A phenylalanine on a helix, next to the face of a β-sheet, is the most distinctive residue of this site on the protein component of Streptococcus ribonuclease P. The binder is a nanobody, numbered sequentially along its chain rather than by an antibody scheme. All structures and binding outcomes here are predictions, with no experiment behind them.

Target sequence: MKKTHRVKSDKDFKAIFDYGKSAANRHFVLYYLDKNYPHYRVGLSVSKKLGNAVVRNNIKRKIRHAFMELSQDIDHKDYVIIARKGVENLDYQAIKKNMIHVFSIAKCYSKKG

Starting nanobody: EVQLVESGGGLVQPGGSLRLSCAASGFTLDQAEWIHWVRRAPGKGEELVARILAAIGYTYYADSVKGRFTISADISKNTAYLQMNSLRVEDTAVYYCARDILDEGVVVRRGSNLHWGQGTLVTVSS

Predicted structure:
């Protein structure tokens, strides 16, 4: 499996975990750091308990695609997204809906328009 | 129900080693839960020793233990560990495993609301 969108800088993601906040819903935990910087990083984790490598890669692909579609409406911060048990049963639209919801809890989501 | 059960404490001479275990139930370590090791020495407050986010393998160590202690997790056993090497008398304390309580729909700062185990005593004495 490729790790192409894994954290490029350990110190940036360490800052999220050391100083950041978290928000959660039934399907996701979102760690984020509210800094006034002009860039973001996204880390993604899917537990081995959610399925075999094929299942996990499919989940990761859906989450990554949903994030890219939502990125124009999401604040530019550093994020780590962790999938919880139950995500393996969601189709793409349900994943996207749950991602919008968890980013809204964090007050990091604002529809453009 | 969430439970954390610590084990592995005991009496050891300075320079010795111990491995503490924290067996978790009611949640899984790879579900974005932070596990903390916190210690309380006689007459002192609580000191964070180490913490791990097992889902992605991030660890943190207090300066007082860096290079001597190692936190790890075995997801298949749902257990976190603290390997303590080169122990000093100053490491004598009750060691607690603790986990962040994550309420759905609420923003949480890490470490602000913890569920604690019962503790395991480590005594380092010559």
């Amino acid at each position: 499996m490729k790790k192409t969108h894994r954290v490029k800088s350990d110190k940036d993601f360490k800052a999220i975990f050391d100083y950041g906040k978290s928000a959660a819903n039934r399907h996701f935990v979102l760690y984020y750091l509210d800094k006034n910087y002009p860039h973001y990083r996204v880390g993604l984790s899917v537990s081995k308990k959610l399925g075999n490598a094929v299942v996990r890669n499919n989940i990761k692909r859906k989450i990554r695609h949903a994030f890219m579609e939502l990125s124009q409406d999401i604040d530019h911060k550093d994020y780590v997204i962790i999938a919880r048990k139950g995500v393996e049963n969601l189709d793409y639209q349900a994943i996207k809906k749950n991602m919008i919801h968890v980013f809204s809890i964090a007050k990091c989501y604002s529809k453009k328009g | 129900e969430v439970q954390l059960v610590e084990s592995g404490g005991g009496l050891v001479q300075p320079g010795g080693s111990l491995r503490l275990s924290c067996a978790a139930s009611g949640f899984t370590l790879d579900q974005a839960e932070w596990i903390h090791w916190v210690r309380r020495a006689p007459g002192k407050g609580e000191e964070l020793v180490a913490r791990i986010l097992a889902a992605i393998g991030y660890t943190y160590y207090a300066d007082s233990v860096k290079g001597r202690f190692t936190i790890s997790a075995d997801i298949s056993k749902n257990t976190a560990y603290l390997q303590m090497n080169s122990l000093r008398v100053e490491d004598t304390a009750v060691y607690y495993c603790a986990r962040d309580i994550l309420d759905e729909g609420v923003v949480v700062r890490r470490g602000s609301n913890l569920h604690w185990g019962q503790g395991t005593l480590v005594t380092v004495s010559s």

## Mutant 1: R51K

Status of R51K: predicted affinity retained from the starting design, which remains the running best. The CDR2 arginine forms a salt bridge with target D18, which lysine hardly reaches. New contacts elsewhere, including a bridge from binder D30 to target K49, may compensate.

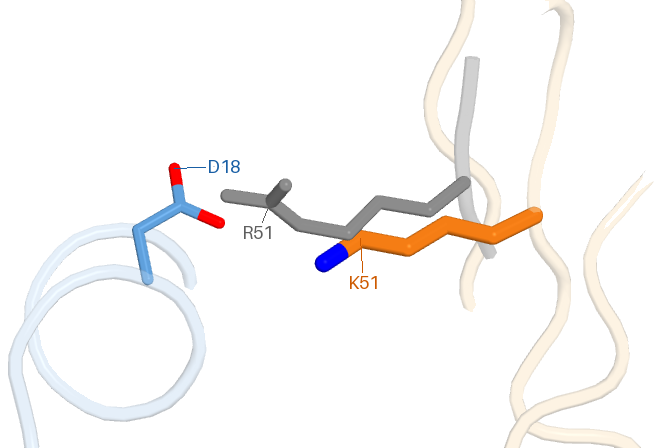
R51K beside target D18, with the old side chain gray, the new one orange and target residues blue. Only one of the repeated predictions is pictured each time, with dashes for its possible hydrogen bonds; a bond that most other predictions lack is treated as absent in the text.

## Mutant 2: W34F

It would seem that W34F leaves predicted affinity far higher, and it is carried forward. Both rings at this CDR1 position rest against target F17 and Y31. Since the partners are unchanged, the smaller ring may simply fit them better.

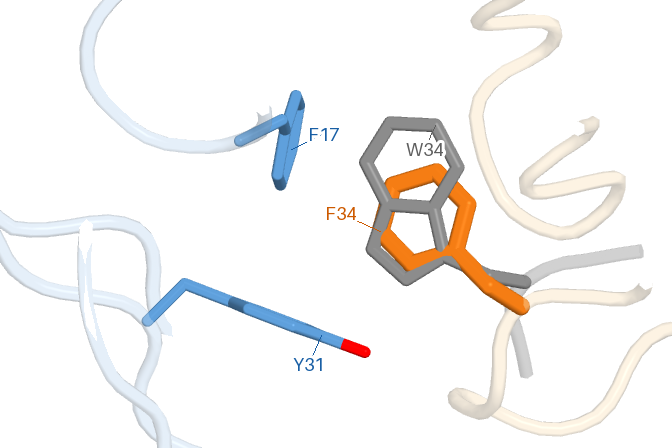
W34F with target F17 and Y31.

## Mutant 3: E33D+V107E+R110W

According to the prediction, E33D+V107E+R110W makes the binder far worse at holding the target. In CDR1, the shorter D33 loses a salt bridge to target R84. In CDR3, E107 trades target I105 for polar bonds to target Y32 and K107, while W110 spreads around target F17. The added contacts do not rescue the combination, and no single substitution can be blamed.

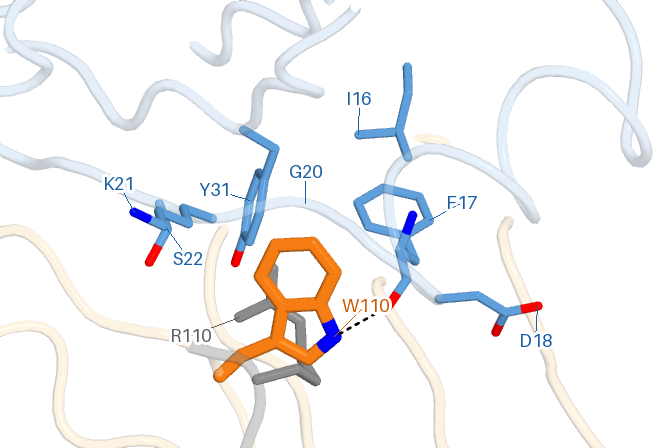
R110W among target I16, F17, G20, K21, S22 and Y31.

## Mutant 4: I56E

The modelled grip of the I56E variant loosens. This CDR2 residue still touches target F17 and adds a hydrogen bond to target S45, but binder L53 loses target Y31. A charge in such greasy surroundings probably costs more than the bond repays.

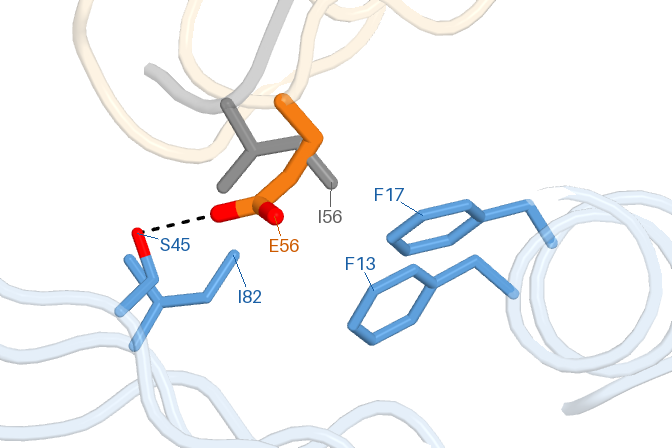
I56E with target F13, F17, S45 and I82.

## Mutant 5: R51F

With R51F in place, predicted binding is about the same as for the running best, so arginine stays. Phenylalanine only grazes target D18, suggesting again that this salt bridge is dispensable.

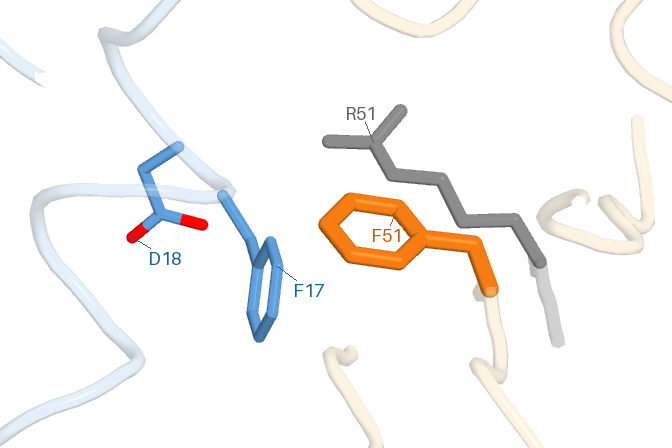
R51F near target F17 and D18.

## Mutant 6: A32Y+I56Y

Judged against the running best, the A32Y+I56Y variant's computed hold is looser. In CDR1, A32 nestles against target V29 and I82, whereas tyrosine leaves V29 and reaches target S47, A83 and R84. Binder Y56 abandons target F17 for the stretch from S45 to S47, and binder E33 loses its bridge to target R84. Either ring could be responsible.

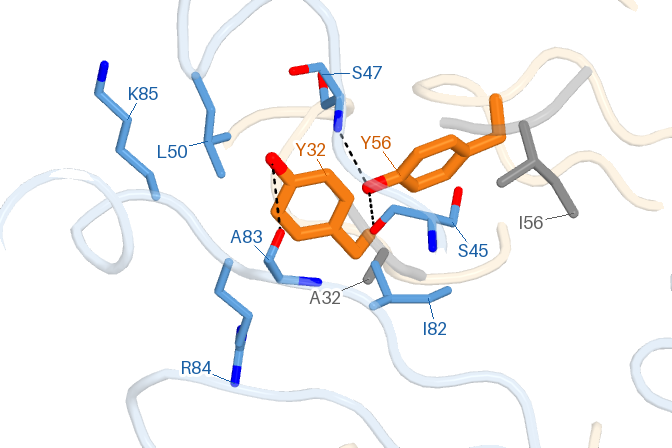
A32Y+I56Y with target S45, S47, I82, A83 and R84.

## Mutant 7: A32L

Status of A32L: predicted affinity greatly diminished versus the running best. Leucine keeps alanine's contacts and extends to target R84, whose bridge to binder E33 disappears, as in the tyrosine mutant. Bulk here seems to crowd that pairing.

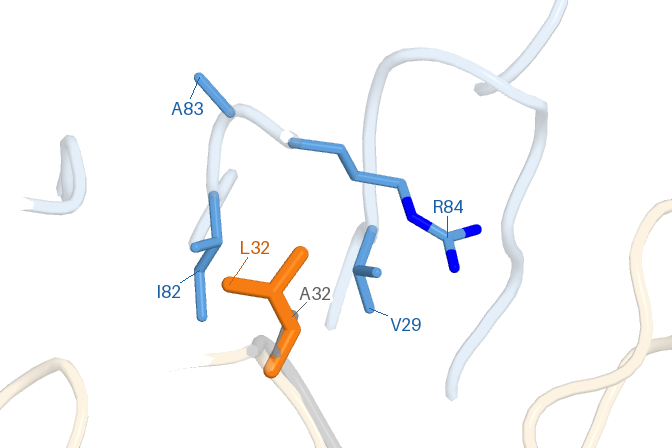
A32L with target V29, I82, A83 and R84.

## Mutant 8: I56L

It would seem that I56L leaves predicted affinity where it was, and isoleucine stays. Leucine maintains contact with target F17 and also meets target S45. Set beside glutamate and tyrosine, this suggests that a medium aliphatic side chain suits the position.

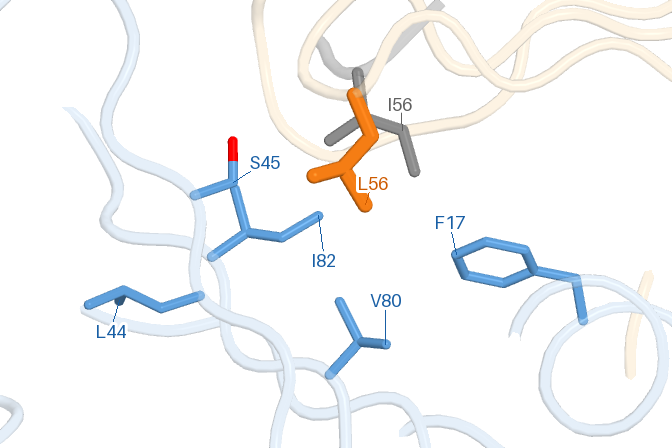
I56L with target F17, S45 and I82.

## Mutant 9: R110V

According to the prediction, R110V makes the binder better at holding the target, and it joins the running best. Arginine hydrogen-bonds to the backbone of target F17 and leans on target Y31. Valine gives up the bond and lies against both residues, so a compact hydrophobe appears to match this aromatic patch better.

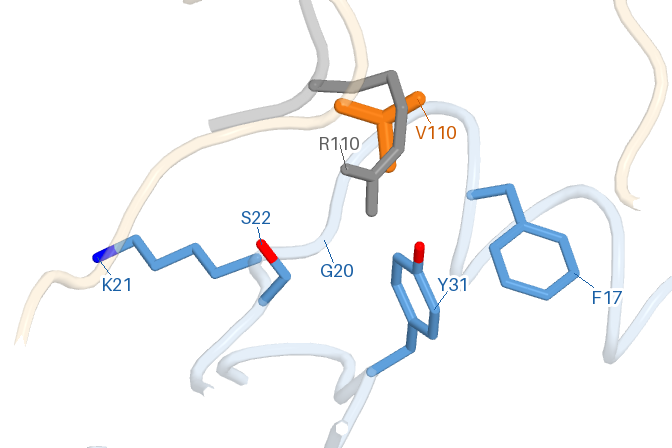
R110V with target F17, G20, K21, S22 and Y31.

## Mutant 10: T28Y+G105I

The predicted grip of the T28Y+G105I variant loosens sharply. In CDR1, tyrosine settles against target K49, which threonine only brushes. In CDR3, isoleucine loses glycine's backbone hydrogen bond to target A24 and finds no lasting partner. A β-branched residue may strain the loop, though neither substitution is tested alone.

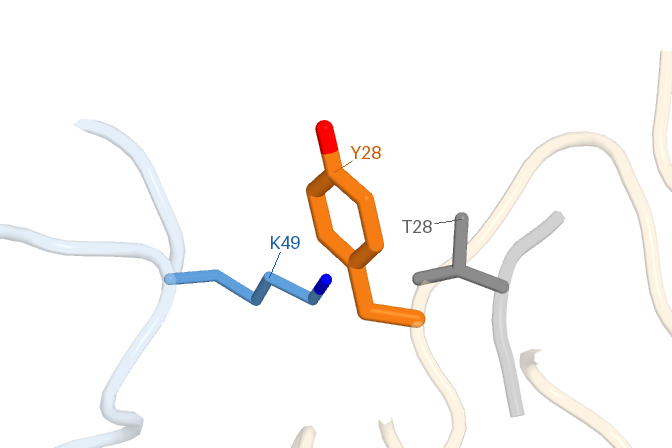
T28Y beside target K49.

## Mutant 11: G105D+V107I

With G105D+V107I in place, computed binding is about the same, and neither is kept. Aspartate also loses the bond to target A24, while binder I107 adds target A106 and K107 to valine's partners, target K21 and I105. The effects may cancel, or both may be small.

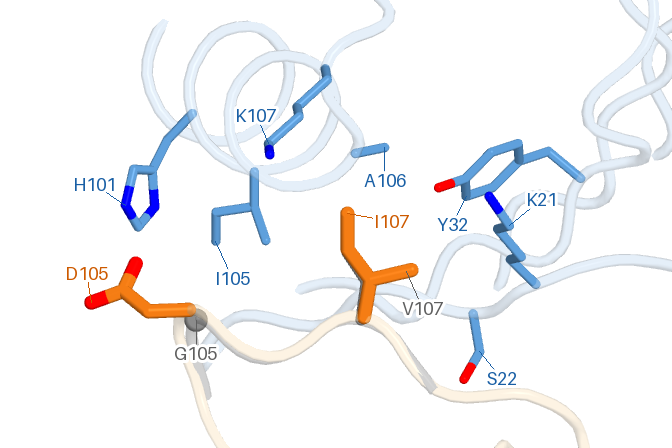
G105D+V107I with target K21, H101, I105, A106 and K107.

## Mutant 12: F34W

Judged against the running best, the F34W variant's predicted hold is looser. Tryptophan again touches target F17 and Y31, so the contacts alone do not explain the difference. The preference for phenylalanine persists with valine at binder position 110.

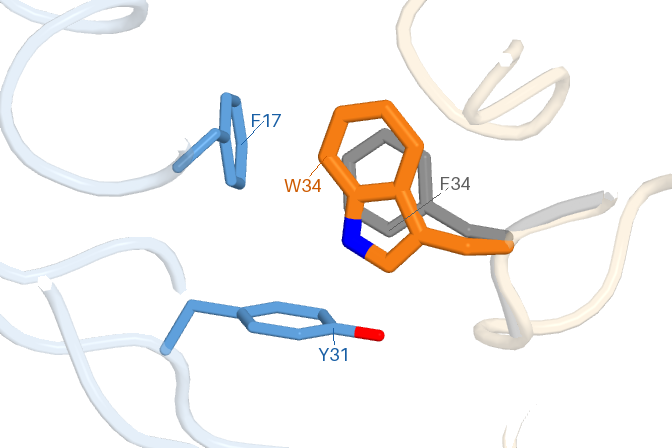
F34W with target F17 and Y31.

## Mutant 13: L53S

Status of L53S: predicted affinity retained, with the running best unchanged. Serine gives up this CDR2 leucine's contacts with target F17 and Y31. Binder I56 picks up target Y31 and I82, perhaps covering the vacancy.

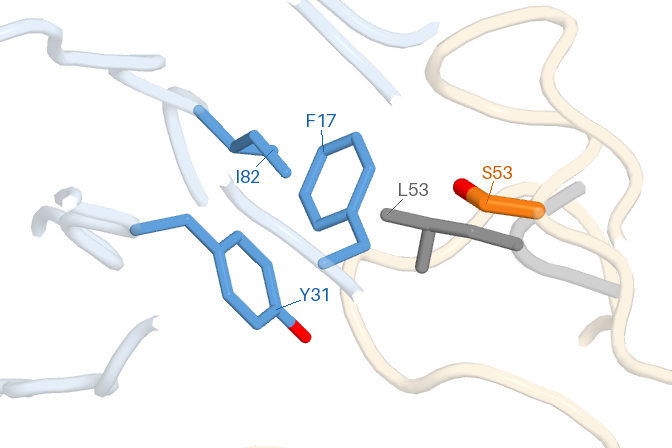
L53S with target F17, Y31 and I82.

## Mutant 14: L53V

It would seem that L53V leaves predicted affinity far lower. Valine loses the same aromatic contacts as serine, but binder I56 does not step in. Hydrogen bonds from the backbones of binder A55 and V108 to target S45 and S22, respectively, also go. The damage may come from valine's branching disturbing its neighbours.

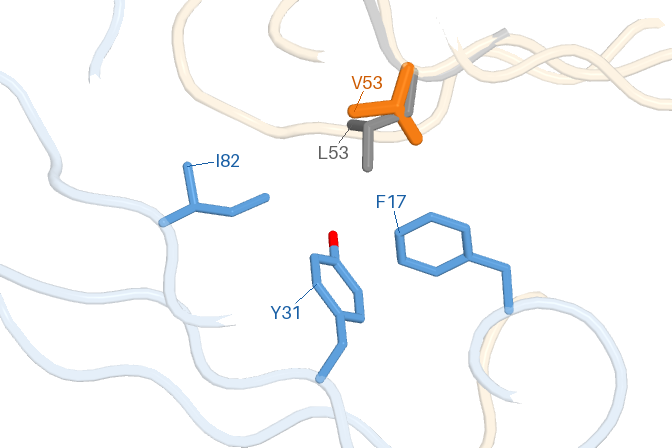
L53V with target F17, Y31 and I82.

## Mutant 15: A55Q+E104Q+V110W

According to the prediction, A55Q+E104Q+V110W makes the binder much worse at holding the target. In CDR2, Q55 shifts to target S47, losing target I82 and the backbone bond to target S45. In CDR3, Q104 loses target R26, and W110 only skims target F17 while leaving target Y31. Any of these losses could matter.

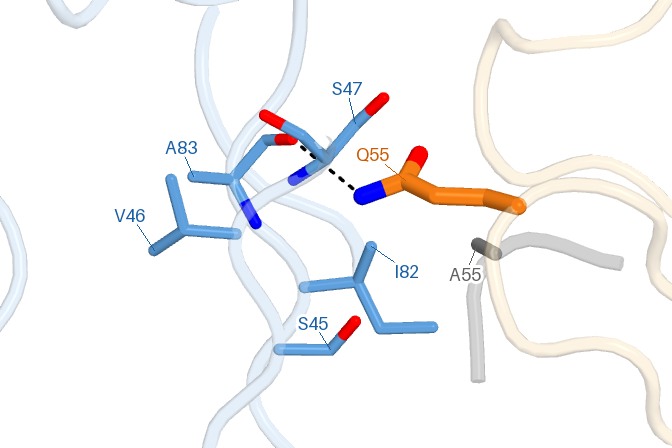
A55Q with target S45, S47 and I82.

## Mutant 16: Y58I

The modelled grip of the Y58I variant loosens. This CDR2 tyrosine lies along the target helix at F13, K14 and F17. Isoleucine keeps both phenylalanines but exchanges target K14 for D10. A broad ring probably covers the helix better.

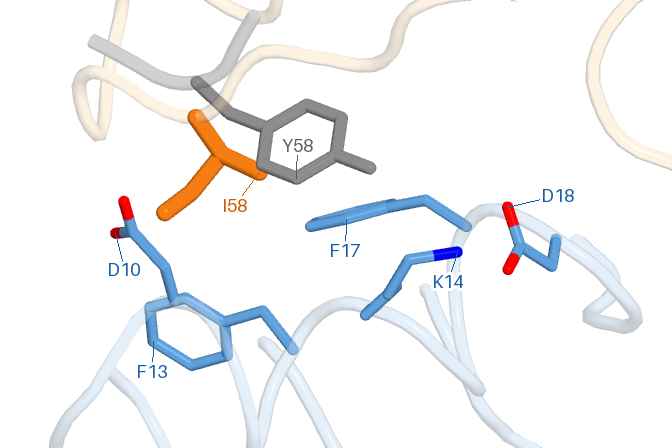
Y58I with target D10, F13, K14 and F17.

## Mutant 17: G105N+V108T

With G105N+V108T in place, predicted binding is stronger, and both are carried forward. Binder T108 preserves CDR3's backbone pairing with target S22 and adds a side-chain hydrogen bond to it, while N105 loses the bond to target A24. Binder R109 also comes to rest against target K21, despite their like charges. The new hydroxyl is a plausible contributor, but its effect is not isolated.

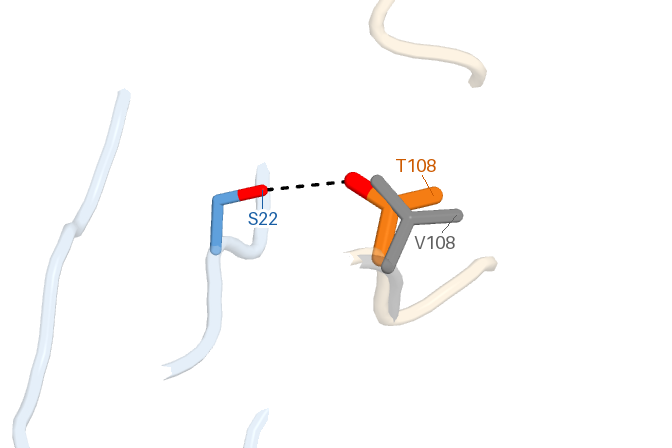
V108T beside target S22.

## Mutant 18: Q31P+E104P+N105G

Judged against the running best, the Q31P+E104P+N105G variant's predicted hold is firmer, and it takes over. Binder positions 31 and 105 touch the target only lightly before and after. P104 gives up contact with target N25 and a hydrogen bond to the backbone of target R26, while binder R51 regains its bridge to target D18. These contacts hardly explain the gain. The prolines may stiffen CDR1 and CDR3, with glycine easing a turn.

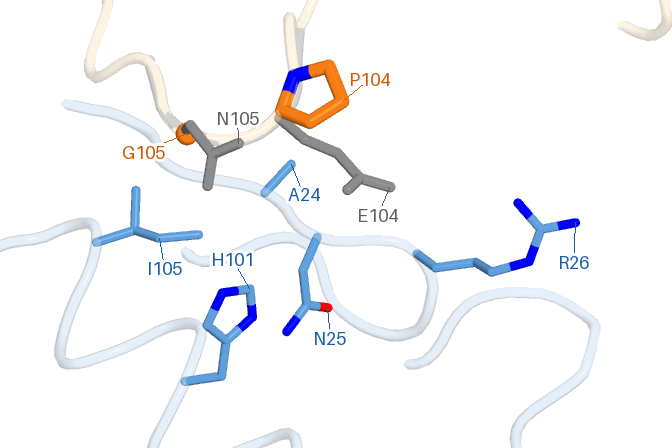
E104P+N105G with target A24, N25, R26 and I105.

## Mutant 19: T108Y

Status of T108Y: predicted affinity retained from the running best, so threonine stays. Both residues bond to target S22 through their backbone, and threonine's side-chain bond is already absent in this background. The main chain seems to do the work here.

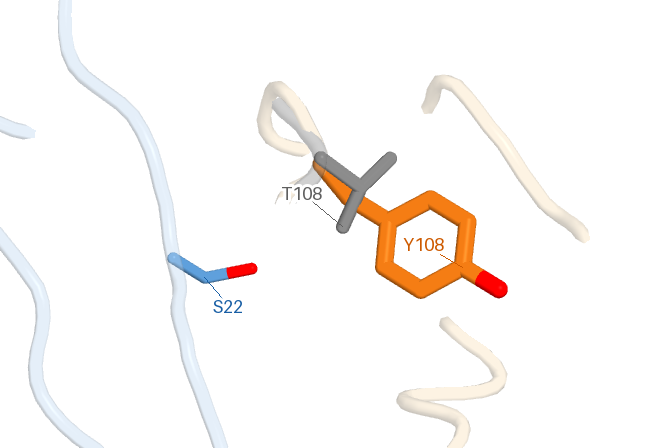
T108Y beside target S22.

## The overall best design

Mutant 18 is the overall best, differing from the start by Q31P+W34F+E104P+V108T+R110V. It is predicted to bind far better than the start, and its interface is modelled with confidence.

Final sequence: EVQLVESGGGLVQPGGSLRLSCAASGFTLDPAEFIHWVRRAPGKGEELVARILAAIGYTYYADSVKGRFTISADISKNTAYLQMNSLRVEDTAVYYCARDILDPGVVTRVGSNLHWGQGTLVTVSS

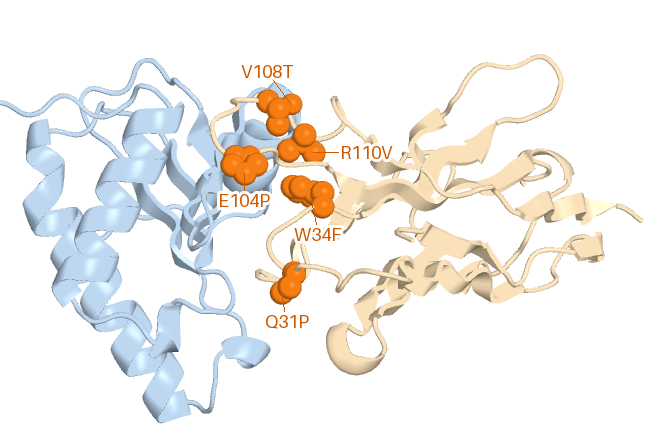
The whole final complex, with the target pale blue, the binder pale orange and side chains that differ from the start as orange spheres.

## What this target wants

The predictions favor closely fitted hydrophobic side chains around target F17 and Y31. The clearest evidence is for phenylalanine at binder position 34 and valine at 110, with tyrosine at 58 along the helix and isoleucine or leucine at 56. Against target V29 and I82, they favor a small alanine at binder position 32, leaving E33 free to pair with target R84.

Binder positions 55 and 108 supply backbone hydrogen bonds to target S45 and S22, and the side chains at 108 and 51 tolerate change. Prolines at 31 and 104 with glycine at 105 are favored as a set.

The predictions argue against extra bulk at binder positions 32 and 34, glutamate at 56, isoleucine at 58, and valine at 53, although serine is tolerated there. Tryptophan at 110 and isoleucine at 105 are suspect too, but appear only alongside other substitutions.